Nanobody design against a Veronia Nudix hydrolase domain-containing protein

Target, the Nudix hydrolase domain-containing protein from Veronia: MQRFCLSPCKDYDPQMLDRAETATRLRGIKTPTSAAVIVPFVERQGELFILFTRRASHLKHHPNQISFPGGKVDPEDVDTFATALREMEEEIGVMTGRDSIFGTLPILPTVSGYHVTPVLAFVDSDYQPTINHQEVDCLFEVPLRQILDQRSWGSHQIQFKGKTYNLDAVHYQGHLIWGVTAQILRIFIHQMGFK

Starting nanobody binder, numbered sequentially along the chain: QVQLQESGGGLVQAGGSLRLSCAASGTDFKLGFMGWYRQAPGKERELVAGIARNGITNYADSVKGRFTISRDNAKNTVYLQMNSLKPEDTAVYYCAVVSFTSKGIIRLRRYWGQGTQVTVSS

The two are predicted to dock like this:
């Protein structure tokens, strides 16, 4: 069964999926590592924002990229919800409970060989971050209205293994959000019925 | 502004089935995610099954293959079919919905039902 997913993932960008599949195949990865990210929603004066991190500049993989808090499933994690909550606390010191989770998005592959579950959660508007600078340079919030505005979206061209990929990207105040992170936003918009 | 009406809980023998339903009503909302949570004594309330507006579902590992979530967008109603019930499924089950507004300020709001007891006897 070619390209089978446990849940429908056909709504993700085929170019992003092709790039991740190509990387996995070329590395000889037979069993991708399970991972989770948290998509944290914060309310500001009645308006909804999404919290992002910028990866630390000294990291070996994906330095300076905009991402959600997250990481590999550890042996002590009882499920990917536990992974998502633990990683957010470890990276930025933000704690929330399992009852804050209101959904997940379909699993997606990465060029790094992970199968990532995006976990959707509410975070207290008064959260107090403590950034782990070994993993994260900074965090910032983007209003959902900007993400829903088509004028915020463009294309980010990358070269990978002799192919040119044109991947969705969001620009916001000098930040470039692309790749897996941008596709998580796209799927969230689609599944909520925004368009 | 969203009101939730749950039904379908009760006492059932292990191996039996129950069907929960939850109807949402109110004004000026669209329902994005709908789901069922459960809370066993001494534990946190946690998501058991969820369903997006476009019908994509998710399940906790402990219920996969036994529980089925579905929704009727015309009726703003979510259902949970629970088959092959085990004593470990005993909990208060809560319906929850995440509503959104599509005009003006973009908001998400989660609303909770009052909960319905499900008791699975040996």
């Amino acid at each position: 069964m070619q390209r089978f997913c446990l849940s429908p993932c056909k709504d993700y960008d085929p170019q992003m999926l092709d790039r991740a599949e190509t990387a996995t195949r070329l590395r000889g990865i037979k069993t991708p590592t399970s991972a989770a990210v948290i998509v944290p929603f914060v309310e500001r004066q009645g308006e909804l924002f999404i919290l992002f991190t910028r990866r630390a500049s000294h990291l070996k993989h994906h330095p300076n990229q905009i991402s959600f808090p997250g990481g590999k499933v550890d042996p002590e994690d009882v499920d990917t919800f536990a992974t998502a909550l633990r990683e957010m606390e470890e990276e930025i010191g933000v704690m929330t409970g399992r009852d804050s989770i209101f959904g997940t998005l379909p699993i997606l592959p990465t060029v790094s060989g992970y199968h990532v579950t995006p976990v959707l959660a509410f975070v207290d508007s008064d959260y107090q971050p403590t950034i782990n600078h070994q993993e994260v340079d900074c965090l910032f919030e983007v209003p959902l209205r900007q993400i829903l505005d088509q004028r915020s979206w463009g294309s980010h061209q990358i070269q990978f293994k002799g192919k040119t990929y044109n991947l969705d990207a969001v620009h916001y105040q000098g930040h470039l959000i692309w790749g897996v992170t941008a596709q998580i936003l796209r799927i969230f918009i689609h599944q909520m019925g925004f368009k | 502004q969203v009101q939730l009406q749950e039904s379908g809980g009760g006492l059932v023998q292990a191996g039996g089935s129950l069907r929960l339903s939850c109807a949402a009503s109110g004004t000026d909302f669209k329902l994005g995610f709908m789901g069922w949570y459960r809370q066993a004594p001494g534990k946190e309330r946690e998501l058991v099954a969820g369903i997006a507006r476009n019908g994509i579902t998710n399940y906790a590992d402990s219920v996969k293959g036994r529980f089925t979530i579905s929704r009727d967008n015309a009726k703003n109603t979510v259902y949970l079919q629970m088959n092959s019930l085990k004593p470990e499924d005993t909990a208060v089950y809560y319906c929850a919905v995440v509503s959104f507004t599509s005009k003006g300020i973009i908001r998400l709001r989660r609303y909770w039902g009052q909960g319905t007891q499900v008791t699975v006897s040996s």

All structures here are computed, and every verdict on binding comes from a prediction, not a measurement.

1. Q: The starting nanobody is the first template. Its Phe33 in CDR1 touches target Phe102, Leu120, Phe188 and Met192, while its Leu108 in CDR3 meets target Phe41, Leu48, Phe122 and Met192. What do Phe33Ile and Leu108Glu do together?
A: Computed binding goes down sharply, and no reliable complex emerges. A smaller side chain and a buried charge could each disrupt this hydrophobic patch. Neither mutation is kept.

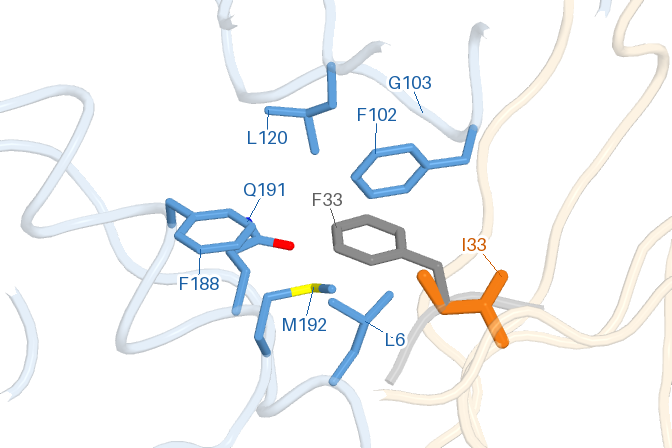
Phe33Ile, with the old side chain gray, the new one orange, and target residues including Phe102, Leu120, Phe188 and Met192 blue. In every panel, a dashed line is a polar contact in that particular model; a bond that most other predictions lack is treated as absent in the text.

2. Q: In CDR2, binder Arg53 forms a backbone hydrogen bond with target Gln191 and rests against Met192, while binder Ile56 also touches Gln191. How do Arg53Tyr and Ile56Met fare?
A: The prediction is about level, so the template stays. The old contacts persist, Tyr53 adds target Gly193, and Met56 adds target Pro106. The backbone bond needs no particular side chain, which may explain the tolerance.

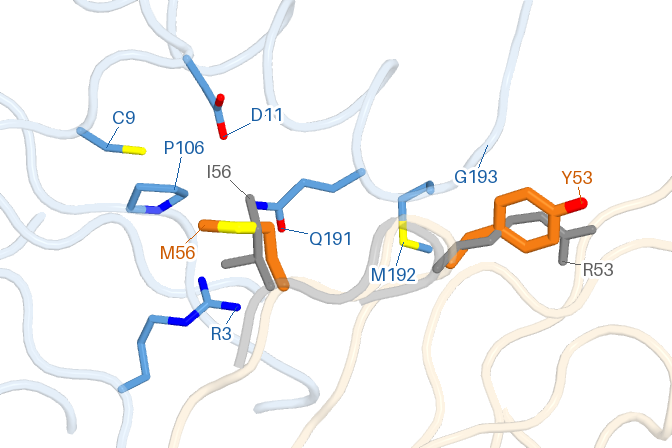
Ile56Met and Arg53Tyr near target Pro106, Gln191, Met192 and Gly193.

3. Q: Binder Gly32 in CDR1 only grazes target Gln191 and Met192, the pair that binder Arg53 engages. What follows from Gly32Lys with Arg53Phe?
A: The variant ranks worse and is dropped. Lys32 finds no lasting partner, and Phe53 merely brushes the target, without the backbone bond. Since the similar tyrosine is tolerated in step 2, replacing the flexible glycine may be the cause, though neither mutation is tested alone.

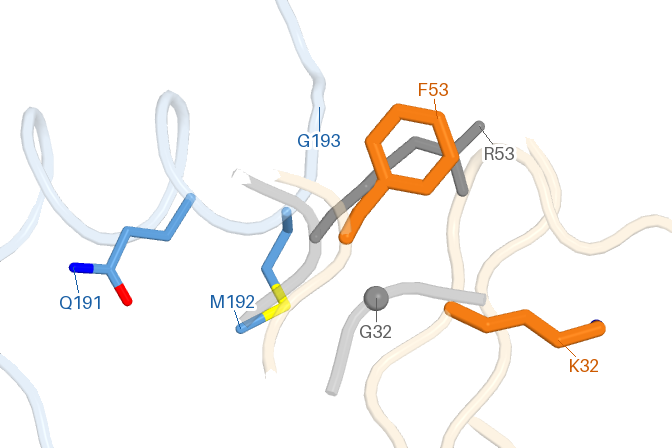
Arg53Phe and Gly32Lys beside target Gln191, Met192 and Gly193.

4. Q: Binder Asn54 in CDR2 hydrogen-bonds to target His190 and touches Gln191. Binder Arg110 in CDR3 hydrogen-bonds to the target backbone at Asp99 and Ile101 and lies against Ser100 and Phe122. What happens with Asn54Phe and Arg110Asn?
A: The predicted loss is large, and the template stands. Phe54 touches the same residues without the hydrogen bond, while Asn110 makes no stable contact. The nanobody shifts, and its Glu44 parts from target Arg98. Losing polar anchors in both loops plausibly unsettles it.

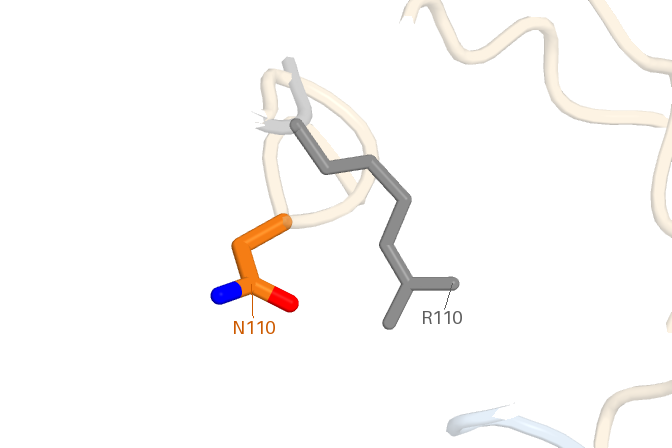
Arg110Asn, with the old binder laid onto the new pose and no target residue close enough to draw.

5. Q: In CDR3, binder Val98 touches target Phe102. Binder Ile106 pairs backbones with target Leu48 and sits among Leu144, Leu148 and Phe194. Where do Val98Ile and Ile106Val lead?
A: The pair comes out ahead in the prediction and enters the template. Ile98 additionally reaches target Phe122 and Met192. Val106 retains the earlier contacts and adds target Arg145, while binder Ser102 now meets target Phe194. The hydrophobic surfaces probably fit more closely, though the credit cannot be divided.

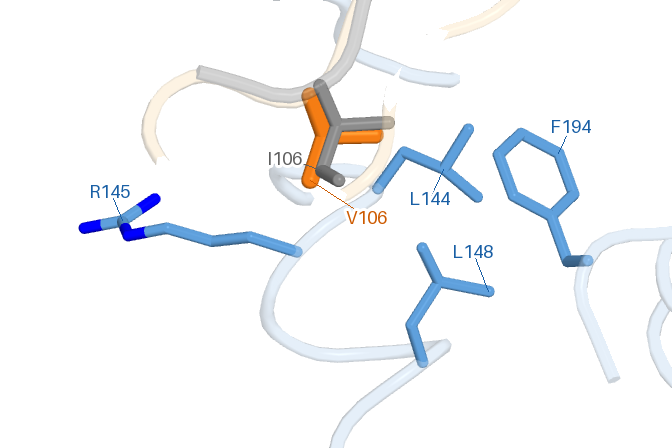
Ile106Val among target Leu144, Arg145, Leu148 and Phe194.

6. Q: Binder Ile56 leans on target Gln191, and binder Phe100 in CDR3 covers target Met192, Gly193 and Phe194. What is the effect of Ile56Glu plus Phe100Arg?
A: Computed binding goes down, so both are discarded. Glu56 lies near the like charge of target Asp11. Arg100 hydrogen-bonds to the target backbone at Met192 and Gly193, but binder Ile98 and Ser102 lose target Met192 and Phe194, respectively. Repulsion and looser packing may outweigh the new bonds.

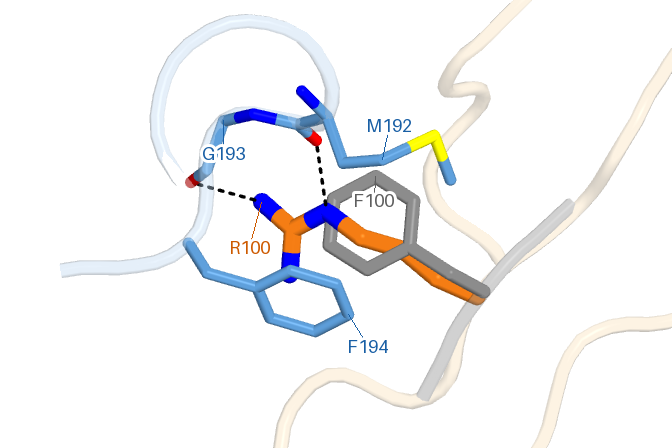
Phe100Arg beside target Met192, Gly193 and Phe194.

7. Q: With binder Phe100 still spanning target Met192, Gly193 and Phe194, how does Phe100Val do alone?
A: It comes out behind in the prediction, and the template keeps phenylalanine. Val100 reaches only target Phe194, which binder Leu108 no longer touches. Binder Lys30 gains a hydrogen bond to the backbone of target Gly193, apparently too little to offset the lost hydrophobic coverage in this setting.

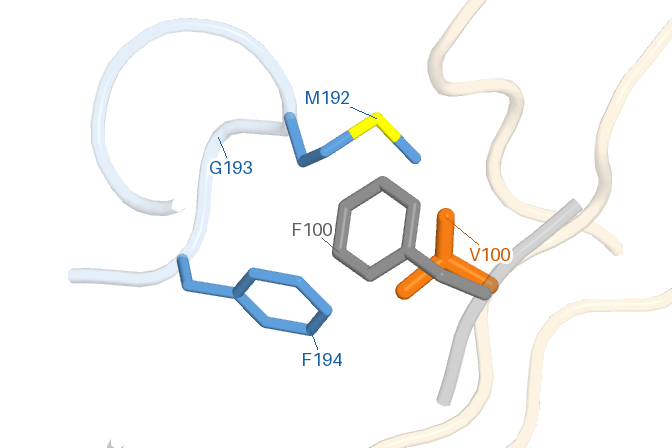
Phe100Val next to target Met192, Gly193 and Phe194.

8. Q: In the current template, binder Arg110 bonds to the backbone of target Asp99 and contacts Ser100 and Phe122. What does Arg110His bring?
A: It ranks far worse and is set aside. The complex cannot be modelled with confidence, but this single mutation shows that the position matters. Histidine probably lacks the reach to donate that hydrogen bond while lying along target Phe122.

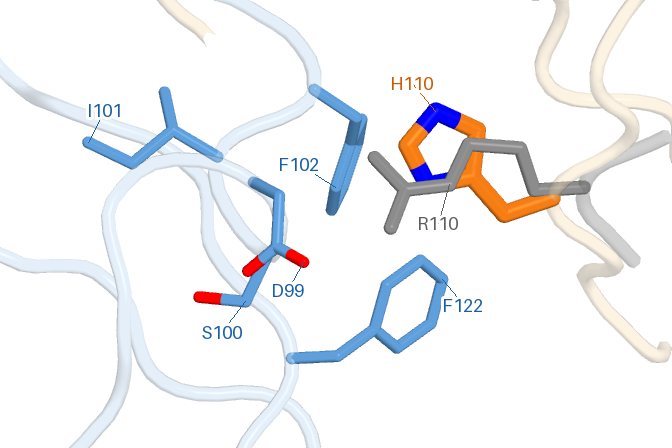
Arg110His with target Asp99, Ser100, Ile101, Phe102 and Phe122.

9. Q: Binder Phe33 now contacts target Phe102, Leu120, Phe188, Gln191 and Met192, and binder Ser102 in CDR3 touches target Phe194. What comes of Phe33Glu and Ser102Thr?
A: A large predicted loss leaves the template unchanged. There is no dependable structure to inspect. A carboxylate in a hydrophobic patch seems a likelier cause than threonine's extra methyl group, but the step does not separate them.

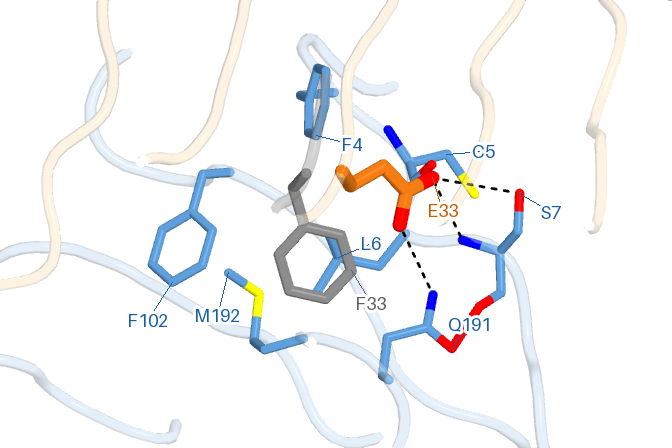
Phe33Glu near target Leu6, Phe102, Gln191 and Met192.

10. Q: Binder Asn58 in CDR2 touches only target Thr104. How does Asn58Thr compare?
A: Computed binding goes up, and Thr58 joins the template. It hydrogen-bonds to both the backbone and side chain of target Thr104 and also contacts Phe81 and Gly103. Binder Asn54 gains bonds to the target backbone at His190 and Gln191, although binder Phe33 and Ile98 shed some packing. Threonine seems to suit this mixed site by offering a hydroxyl and a methyl group in little space.

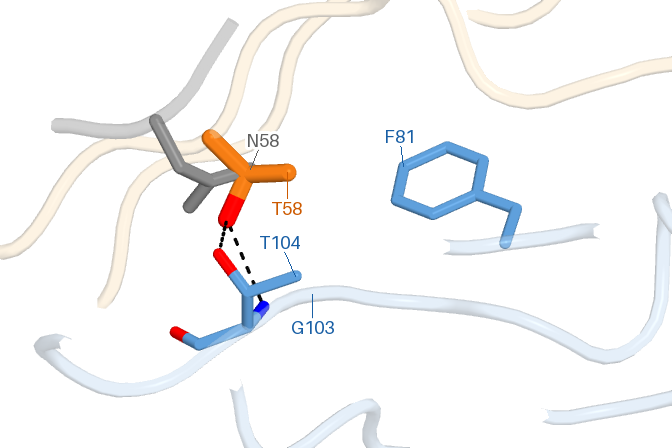
Asn58Thr beside target Phe81, Gly103 and Thr104.

11. Q: Binder Ala52 in CDR2 sits against target Gln191, and binder Phe100 still covers target Met192, Gly193 and Phe194. What happens when Ala52Leu accompanies Phe100Val?
A: The result is a predicted gain, and both are carried forward. Leu52 keeps the Gln191 contact, and Val100 touches target Met192 as well as Phe194. Binder Lys30 again bonds to target Gly193, and binder Leu108 gains target Phe194, while binder Phe33 loses target Leu120 and Met192. Given step 7, valine's value probably depends on its surroundings, which now include both Leu52 and Thr58.

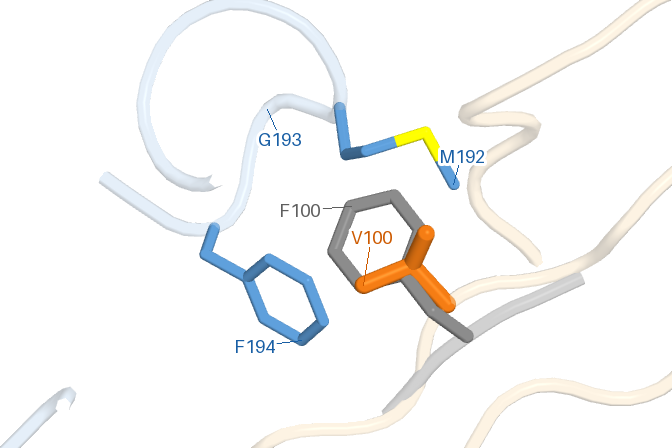
Phe100Val with target Met192, Gly193 and Phe194.

12. Q: Binder Thr58 hydrogen-bonds to target Thr104 and nestles against Phe81 and Gly103. What does Thr58His change?
A: The variant falls far behind in the prediction, so threonine stays. No trustworthy placement is found. The imidazole ring is probably too bulky here and unable to reproduce the hydroxyl's bonding geometry.

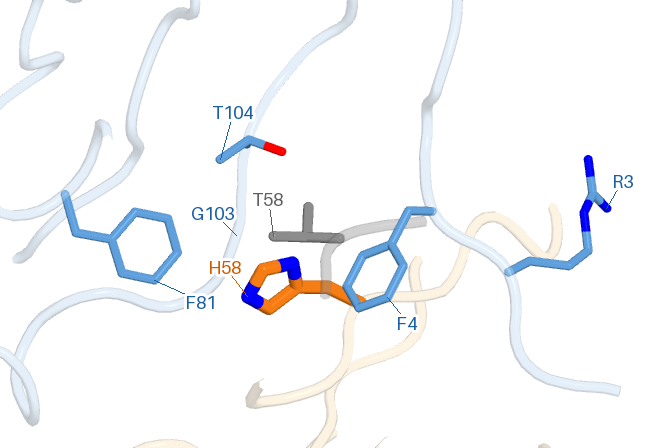
Thr58His near target Phe81, Gly103 and Thr104.

13. Q: Binder Gly55 in CDR2 hydrogen-bonds through its backbone to target Gln191. How does Gly55Glu rank?
A: About the same, and the template retains glycine. Glu55 preserves the backbone bond and adds no other contact, suggesting that its side chain contributes little.

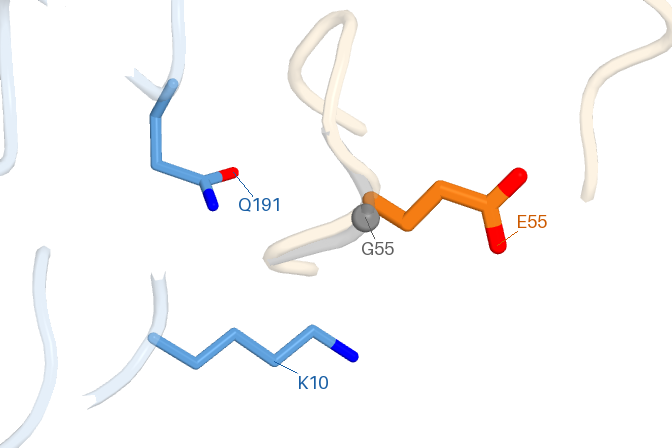
Gly55Glu with target Lys10 and Gln191.

14. Q: Binder Gly32 skims target Gln191 and Met192, while binder Arg110 bonds to the backbone of target Asp99 and rests on Phe122. What results from Gly32Arg with Arg110Pro?
A: Computed binding drops steeply, and neither is adopted. The modelled arrangement is too uncertain to interpret. Proline cannot donate arginine's hydrogen bond and may distort CDR3, and a long side chain at binder position 32 could add strain.

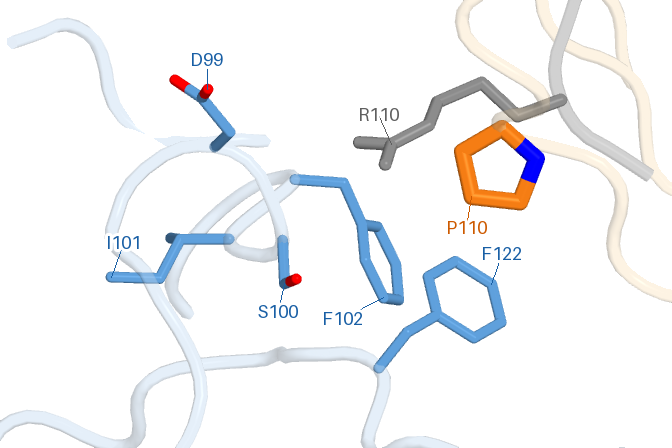
Arg110Pro near target Asp99, Ile101 and Phe122.

15. Q: Binder Lys30 in CDR1 bonds to the backbone of target Gly193, and binder Arg110 still engages target Asp99 and Phe122. What about Lys30Arg with Arg110Ile?
A: This pair ranks far worse, leaving the template as it is, and yields no convincing complex. Lys30Arg preserves charge and hydrogen-bond donors, whereas isoleucine's side chain offers neither. Together with step 8, that makes losing Arg110 the likelier cause.

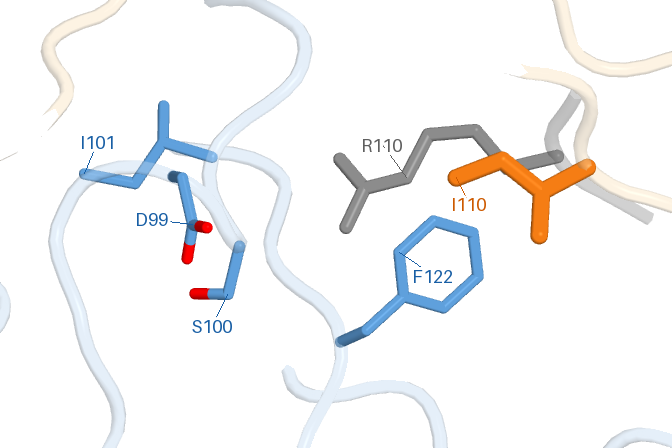
Arg110Ile, with the variant laid onto the earlier design's pose, beside target Asp99, Ser100, Ile101 and Phe122.

The best design overall is the template from step 11, carrying Ala52Leu, Asn58Thr, Val98Ile, Phe100Val and Ile106Val. It ranks far better than the starting nanobody, and its interface is predicted with confidence.

Final nanobody: QVQLQESGGGLVQAGGSLRLSCAASGTDFKLGFMGWYRQAPGKERELVAGILRNGITTYADSVKGRFTISRDNAKNTVYLQMNSLKPEDTAVYYCAVISVTSKGIVRLRRYWGQGTQVTVSS

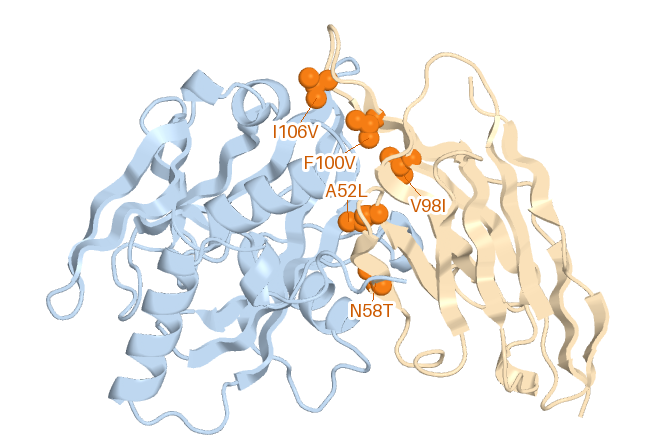
The whole final complex, with the target pale blue, the binder pale orange and side chains that differ from the start as orange spheres.

The predictions favor a binder that covers target Phe102, Phe122, Met192 and Phe194 with hydrophobic side chains, here the nanobody's Phe33, Ile98, Val100 and Leu108. Binder Val106 extends that surface to target Leu144 and Leu148 while pairing backbones with Leu48. Fit appears to depend on context, since valine at binder position 100 is favored only in the design that also has Leu52 and Thr58.

Around this core, the predictions favor hydrogen bonds to the target backbone: a long arginine at binder position 110 for target Asp99, a compact threonine at 58 for target Thr104, and a CDR2 backbone that follows target Gln191. Binder positions 53, 55 and 56 tolerate some change without a predicted gain.

The clearest things to avoid are replacing binder Arg110 and putting a bulky histidine at 58. Paired mutations also argue, less directly, against acidic residues at binder positions 33, 56 and 108 and long basic side chains in place of Gly32.